Nanobody design against a Helicobacter ricin B lectin domain-containing protein

The target was a ricin B lectin domain-containing protein from Helicobacter.

Target sequence: MPKDSPIAVHIGGNKKVCYIPQFSVGTPYGSYIGLLNCSLSEAKSARYDILNRLAYYINNMWVCITAPNSIAIYKGDKDYVYLSPCVINDAKQQWKIRDGVFYSLDESYSLKDDGNYVYVLKQGNRTSKK

Starting nanobody, numbered sequentially along the chain: QVQLQESGGGLVQAGGSLRLSCAASGTPFSRDLMGWYRQAPGKEREFVAAIFPDGFAKYADSVKGRFTISRDNAKNTVYLQMNSLKPEDTAVYYCAVDRLDRTTGESTVYWGQGTQVTVSS

All structures and binding effects described here were computed, not measured.

Predicted affinity following F52L+F56I was far lower, and the mutant could not be placed reliably on the target. Both residues sit in CDR2, where F52 had rested against target Y32, Y80 and Y117, and F56 against target K78, D79 and Y80. Smaller aliphatic side chains probably covered this tyrosine-rich surface less well than flat rings, though the loss could not be assigned to either change.

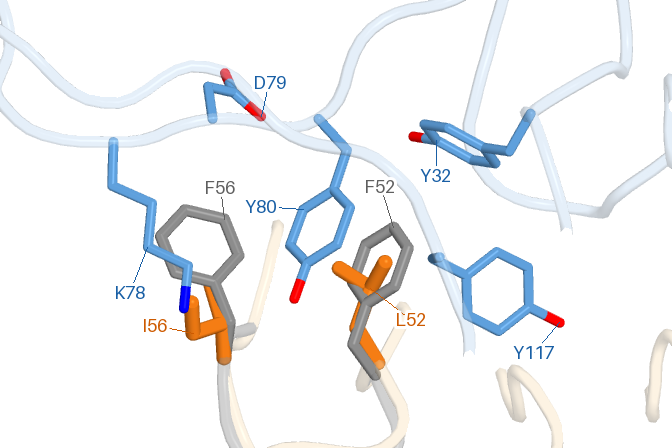
F52L+F56I laid onto the starting pose near target Y32, K78, D79, Y80 and Y117, with old side chains gray, new ones orange and target residues blue. Here and below, any dashes link polar atoms that lie close in one sampled model; the discussion ignores those that don't recur across predictions.

The A50I+P53H mutant was predicted to bind about as tightly as the starting design, which remained the current lead. In CDR2, H53 kept the proline's contacts with target N116 and Y117, reached Y80 and hydrogen-bonded to D114. Binder position 50 stayed peripheral. Binder L33 and F47 lost contact with target V25 and G26, respectively, which may have offset the additions.

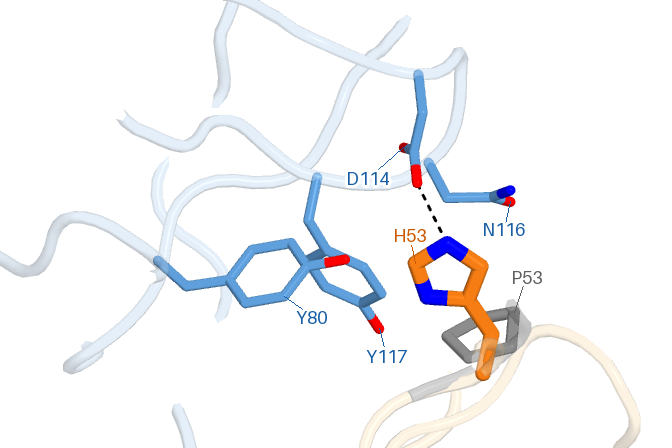
P53H with target Y80, D114, N116 and Y117.

With R31L+P53Y in place, predicted binding fell sharply, leaving no dependable model of the complex. R31, in CDR1, had hydrogen-bonded to target N116 and the backbone of G115, which a leucine side chain cannot do. Tyrosine may also have been too bulky for the proline's place beside target N116 and Y117.

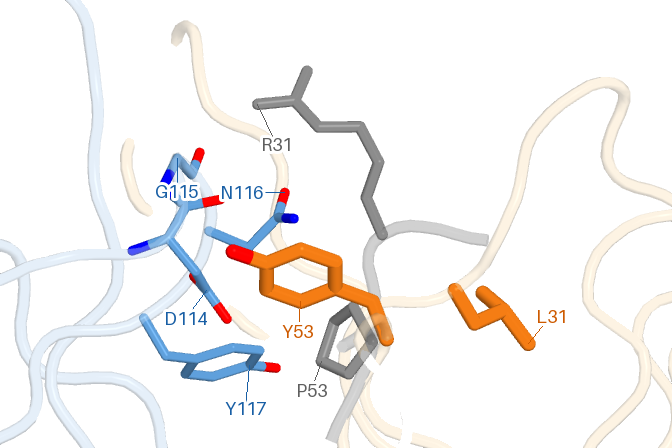
R31L+P53Y laid onto the starting pose near target D114, G115, N116 and Y117.

The computed effect of D98N+D101S on binding was roughly neutral, and neither CDR3 change was kept. D98 had hydrogen-bonded to target Q22 and the V25 backbone. N98 bonded to the target's F23 backbone instead and stayed against S24, so the amide seemed to trade one polar arrangement for another. Binder position 101 only grazed target L36 with either side chain.

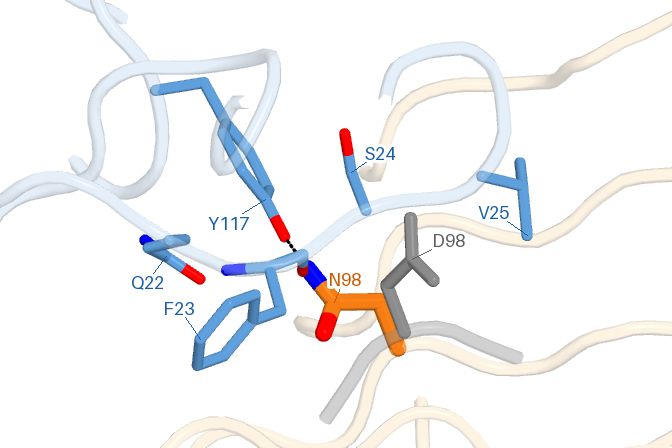
D98N with target Q22, F23, S24, V25 and Y117.

For A50V+F56G, the prediction was a loss in binding. Glycine gave up the ring's contacts with target K78, D79 and Y80 and merely brushed Y74 and K75. V50 offered little in return, and binder L33 and A96 lost contact with target V25. Despite new hydrogen bonds from CDR3, uncovering the patch beneath F56 was a plausible cause.

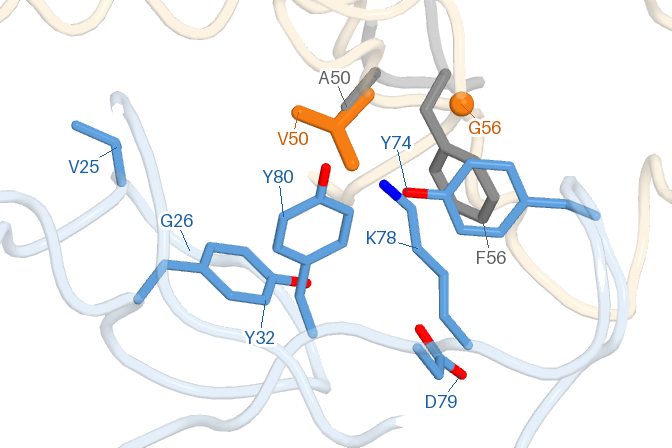
A50V+F56G with target V25, G26, Y32, K78, D79 and Y80.

When F56D+R102G went into the binder, predicted affinity dropped steeply and no trustworthy pose emerged. Aspartate replaced the ring with a negative charge where it would have faced target D79. In CDR3, glycine removed the side chain that had lain against target L36 and may have loosened the loop. Either change could have been responsible.

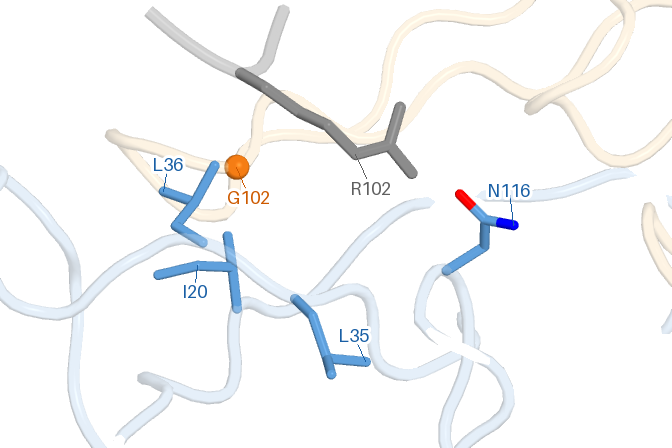
R102G laid onto the starting pose near target I20, L35, L36 and N116.

Predicted affinity after P28I+L100F was lower. Binder position 28, in CDR1, had no consistent target contact before or after. In CDR3, F100 kept the leucine's contact with target Q22 and extended to G34 and L35, while binder L33 and A96 came away from target V25. The ring's wider reach did not produce a net gain here, and an indirect cost of losing the CDR1 proline remained possible.

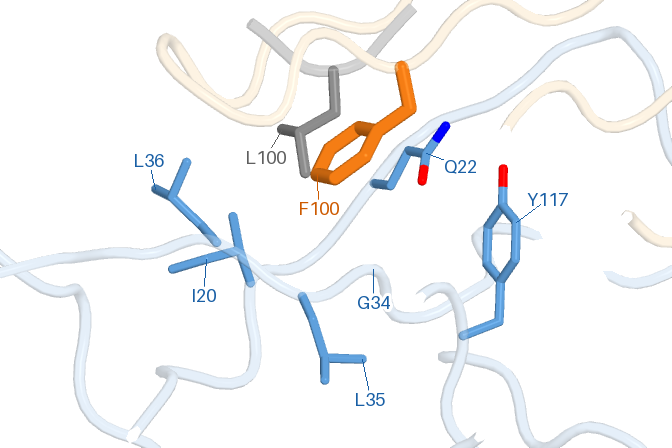
L100F with target I20, Q22, G34, L35, L36 and Y117.

The D98P+E106R mutant bound more tightly in the predictions and became the current lead. P98 retained the backbone hydrogen bond to target Q22 but gave up the aspartate's contacts with S24 and V25. Further along CDR3, E106 had made no lasting contact, whereas R106 just reached target E42. The contacts alone did not explain the gain, though a stiffer loop or a more favorable charge near target E42 might have contributed.

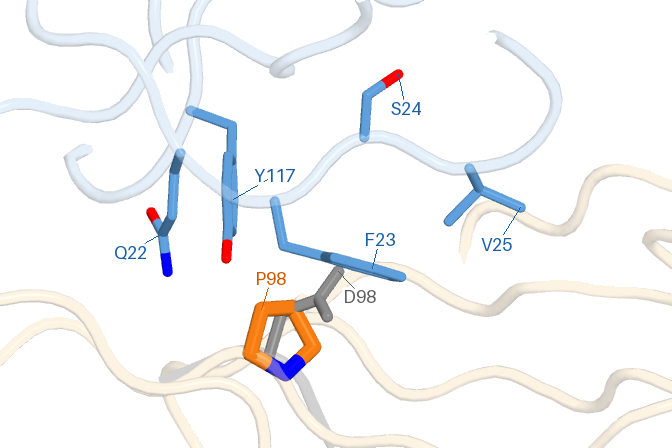
D98P with target Q22, F23, S24, V25 and Y117.

With A50Y+F56D+P98S+S107H in place, modelled binding fell heavily and the binder's position became uncertain. In the current lead, A50 had no consistent target contact, S107 in CDR3 skimmed target Q22 and F23, and P98 bonded to Q22 through its backbone. F56D again exchanged a well-seated ring for an acid near target D79, a likely liability, although the other changes may have added crowding or flexibility.

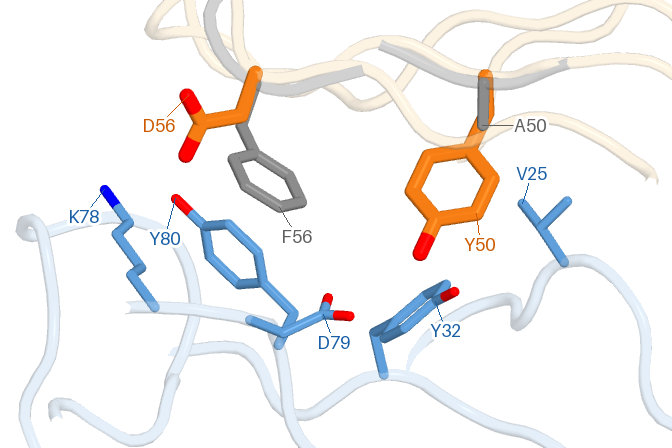
A50Y+F56D laid onto the current lead's pose near target V25, Y32, K78, D79 and Y80.

The predicted effect of R31S+L33I+A50R+F52L was strongly detrimental, with no credible bound arrangement. Serine was probably too short for R31's hydrogen bonds to target G115 and N116. Binder L33, also in CDR1, and F52 had both leaned on target Y32 and Y117, so that surface was disturbed from both loops while a long, charged side chain arrived at binder position 50. No single change could be blamed.

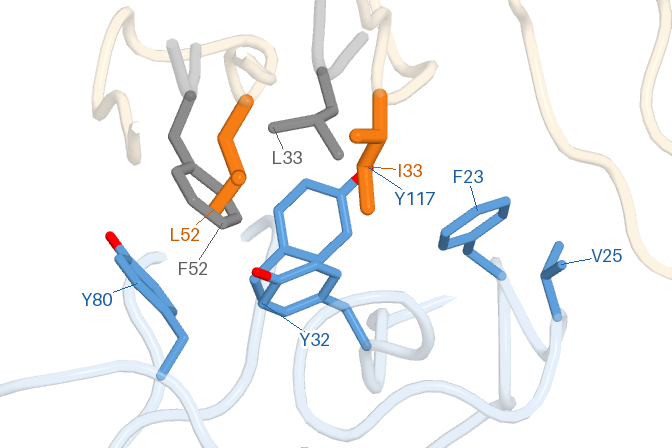
L33I+F52L with target F23, V25, Y32, Y80 and Y117.

K58H+P98Y came out as a predicted loss. In CDR2, H58 stayed against target Y32 and hydrogen-bonded to it and to D79, but the lysine's salt bridge with D79 was gone. Y98 lost the backbone bond to target Q22 and only skimmed S24, V25 and Y117. CDR1 also lost hydrogen bonds to target G115 and Y117, suggesting that the disturbance spread beyond the changed residues.

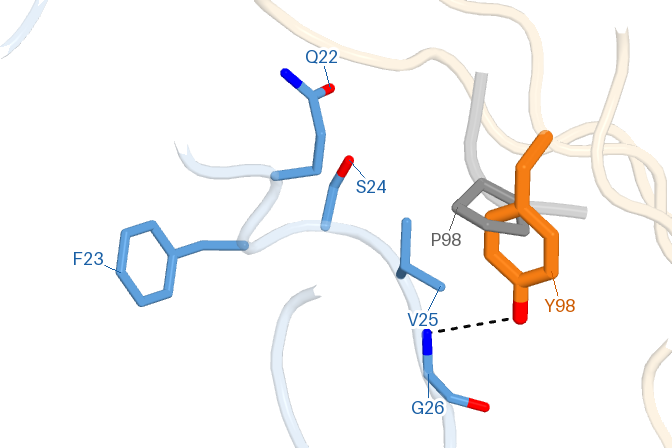
P98Y with target Q22, F23, S24, V25 and G26.

When F52Y+P98N+L100F+D101S went into the binder, predicted affinity rose, and this mutant became the current lead. The pose shifted. N98 exchanged the proline's bond to target Q22 for hydrogen bonds to S24, Y32 and Y117, and nestled against T27 and Y32. F100 spread across target I20, Q22, Y32, G34 and L35, where leucine had rested only on I20. Y52 kept target Y80 and Y117 but traded Y32 for P28, and S101 made no lasting contact. Framework Y37 engaged target G26, while binder R31 loosened its hold on target G115 and N116. Since N98, F100 and S101 had all appeared earlier without a gain, their value probably depended on the combination and the new pose.

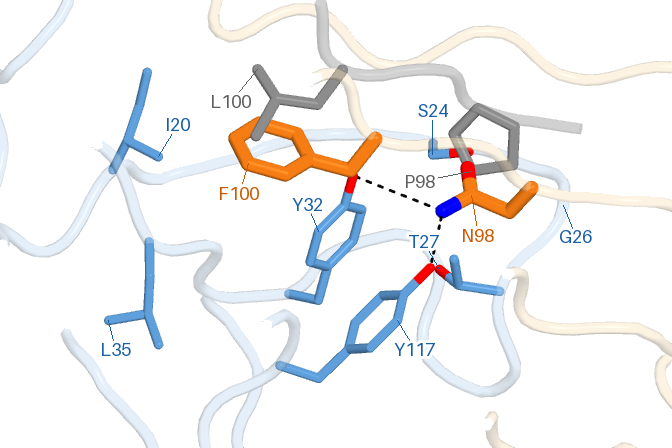
P98N+L100F with target I20, S24, G26, T27, Y32, L35 and Y117.

Predicted affinity following P28I+L33K+Y52F+N98P was far lower, and the complex could not be modelled with confidence. Proline could not supply N98's hydrogen bonds to target S24, Y32 and Y117. Lysine brought a charge to where L33 had met target T27 and Y117, F52 lacked the tyrosine's hydroxyl, and binder position 28 had been outside the interface. P98 and F52 had both served in an earlier lead, so any cost from them presumably depended on the changed surroundings.

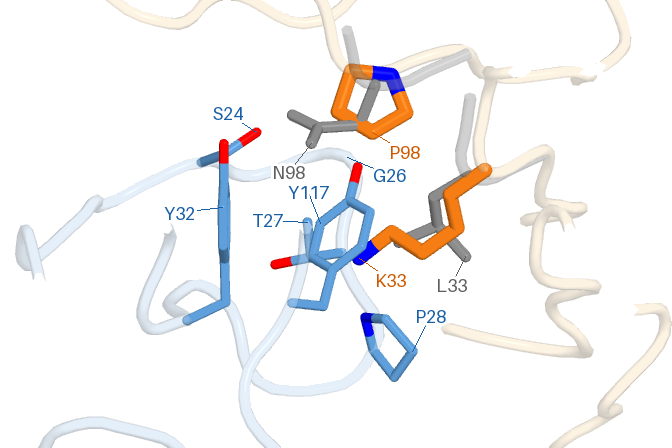
L33K+N98P laid onto the current lead's pose near target S24, G26, T27, P28, Y32 and Y117.

The N98M+R106M mutant was expected to bind less tightly than the current lead. M98 still lay against target T27, Y32 and Y117 but made none of the asparagine's hydrogen bonds. M106 lost the arginine's light touch on target Q22, and binder S107 lost its backbone bond to that residue. This suggested that filling the space at position 98 was not enough in this pose, though the loss of the arginine may also have mattered.

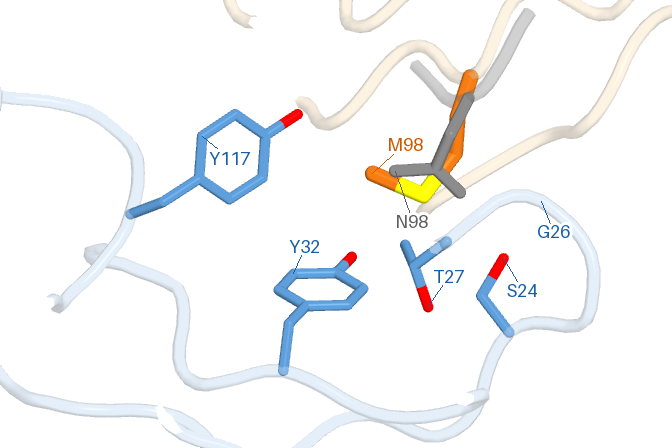
N98M with target S24, G26, T27, Y32 and Y117.

With L33I+R102K in place, predicted binding rose, and both changes were carried into the current lead. R102 had only brushed several target residues, including L36, G115 and N116, whereas K102 formed a hydrogen bond to the G115 backbone. I33 kept target Y117 but left T27. Binder R31 gained a backbone hydrogen bond to target Y117, while Y52 lost contact with it and N98 no longer bonded to it. The better-defined lysine contact may have helped, but neither change was tested alone.

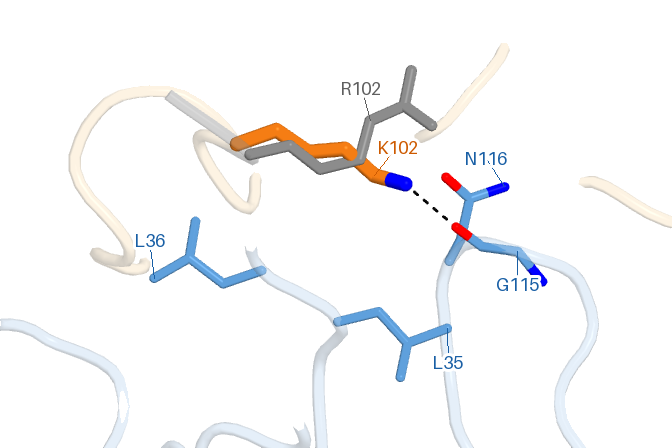
R102K with target L35, L36, G115 and N116.

The computed effect of R31H+F56R on binding was severely detrimental. H31 lost the backbone hydrogen bond to target Y117 and hardly met that residue. R56 stayed against target D79 and Y80 and bonded to the K78 backbone, but no longer rested against K78, whose positive charge it may have opposed. Binder F100 and S107 also lost contact with target G34 and Y32, respectively. A new hydrogen bond apparently could not make up for these losses.

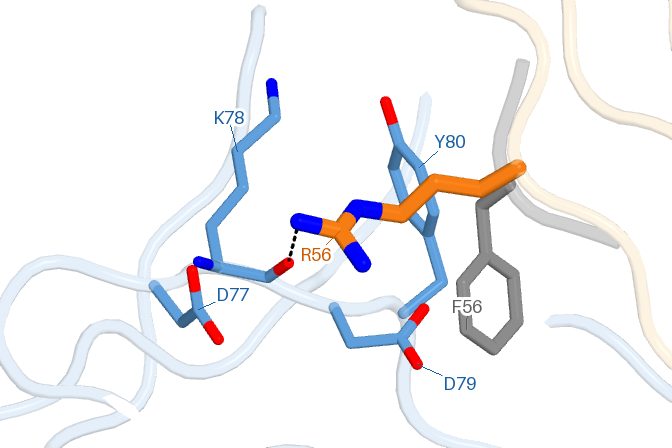
F56R with target D77, K78, D79 and Y80, the previous binder laid onto the new pose.

The best design overall was the lead produced by L33I+R102K. It differed from the start by L33I+F52Y+D98N+L100F+D101S+R102K+E106R, had a confidently modelled interface and was predicted to bind far better.

Final sequence: QVQLQESGGGLVQAGGSLRLSCAASGTPFSRDIMGWYRQAPGKEREFVAAIYPDGFAKYADSVKGRFTISRDNAKNTVYLQMNSLKPEDTAVYYCAVNRFSKTTGRSTVYWGQGTQVTVSS

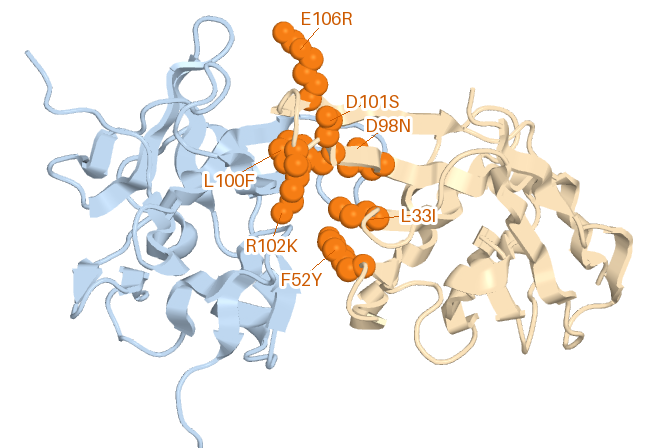
The final complex, with the target pale blue, the binder pale orange and side chains that differ from the start as orange spheres.

The predictions favored aromatic side chains in CDR2, with binder Y52 against target P28 and Y80, and F56 over target K78, D79 and Y80. Complementary charges accompanied them, binder D54 pairing with target K78 and binder K58 with target D79. In CDR3 they favored a small hydrogen-bonding amide at 98 for target S24 and Y32, and a phenylalanine at 100 over target I20, Q22, Y32 and G34, both in the shifted pose. Binder K102 bonded to the target's G115 backbone, R106 formed a salt bridge with target E42, and the small, polar S107 bonded to target Q22 and Y32. In CDR1, R31 and an aliphatic residue at 33 held target Y117, while framework Y37, F47 and W111 covered the target loop from V25 to P28.

The predictions argued against replacing binder F56 or R31, placing leucine at 52, or putting methionine or tyrosine at 98, since every mutant doing so lost ground. Larger residues at 50 never accompanied a gain. All these changes were made in combination, so the preferences belong to sets of residues, and L100F and L33I each appeared in both a predicted loss and a predicted gain.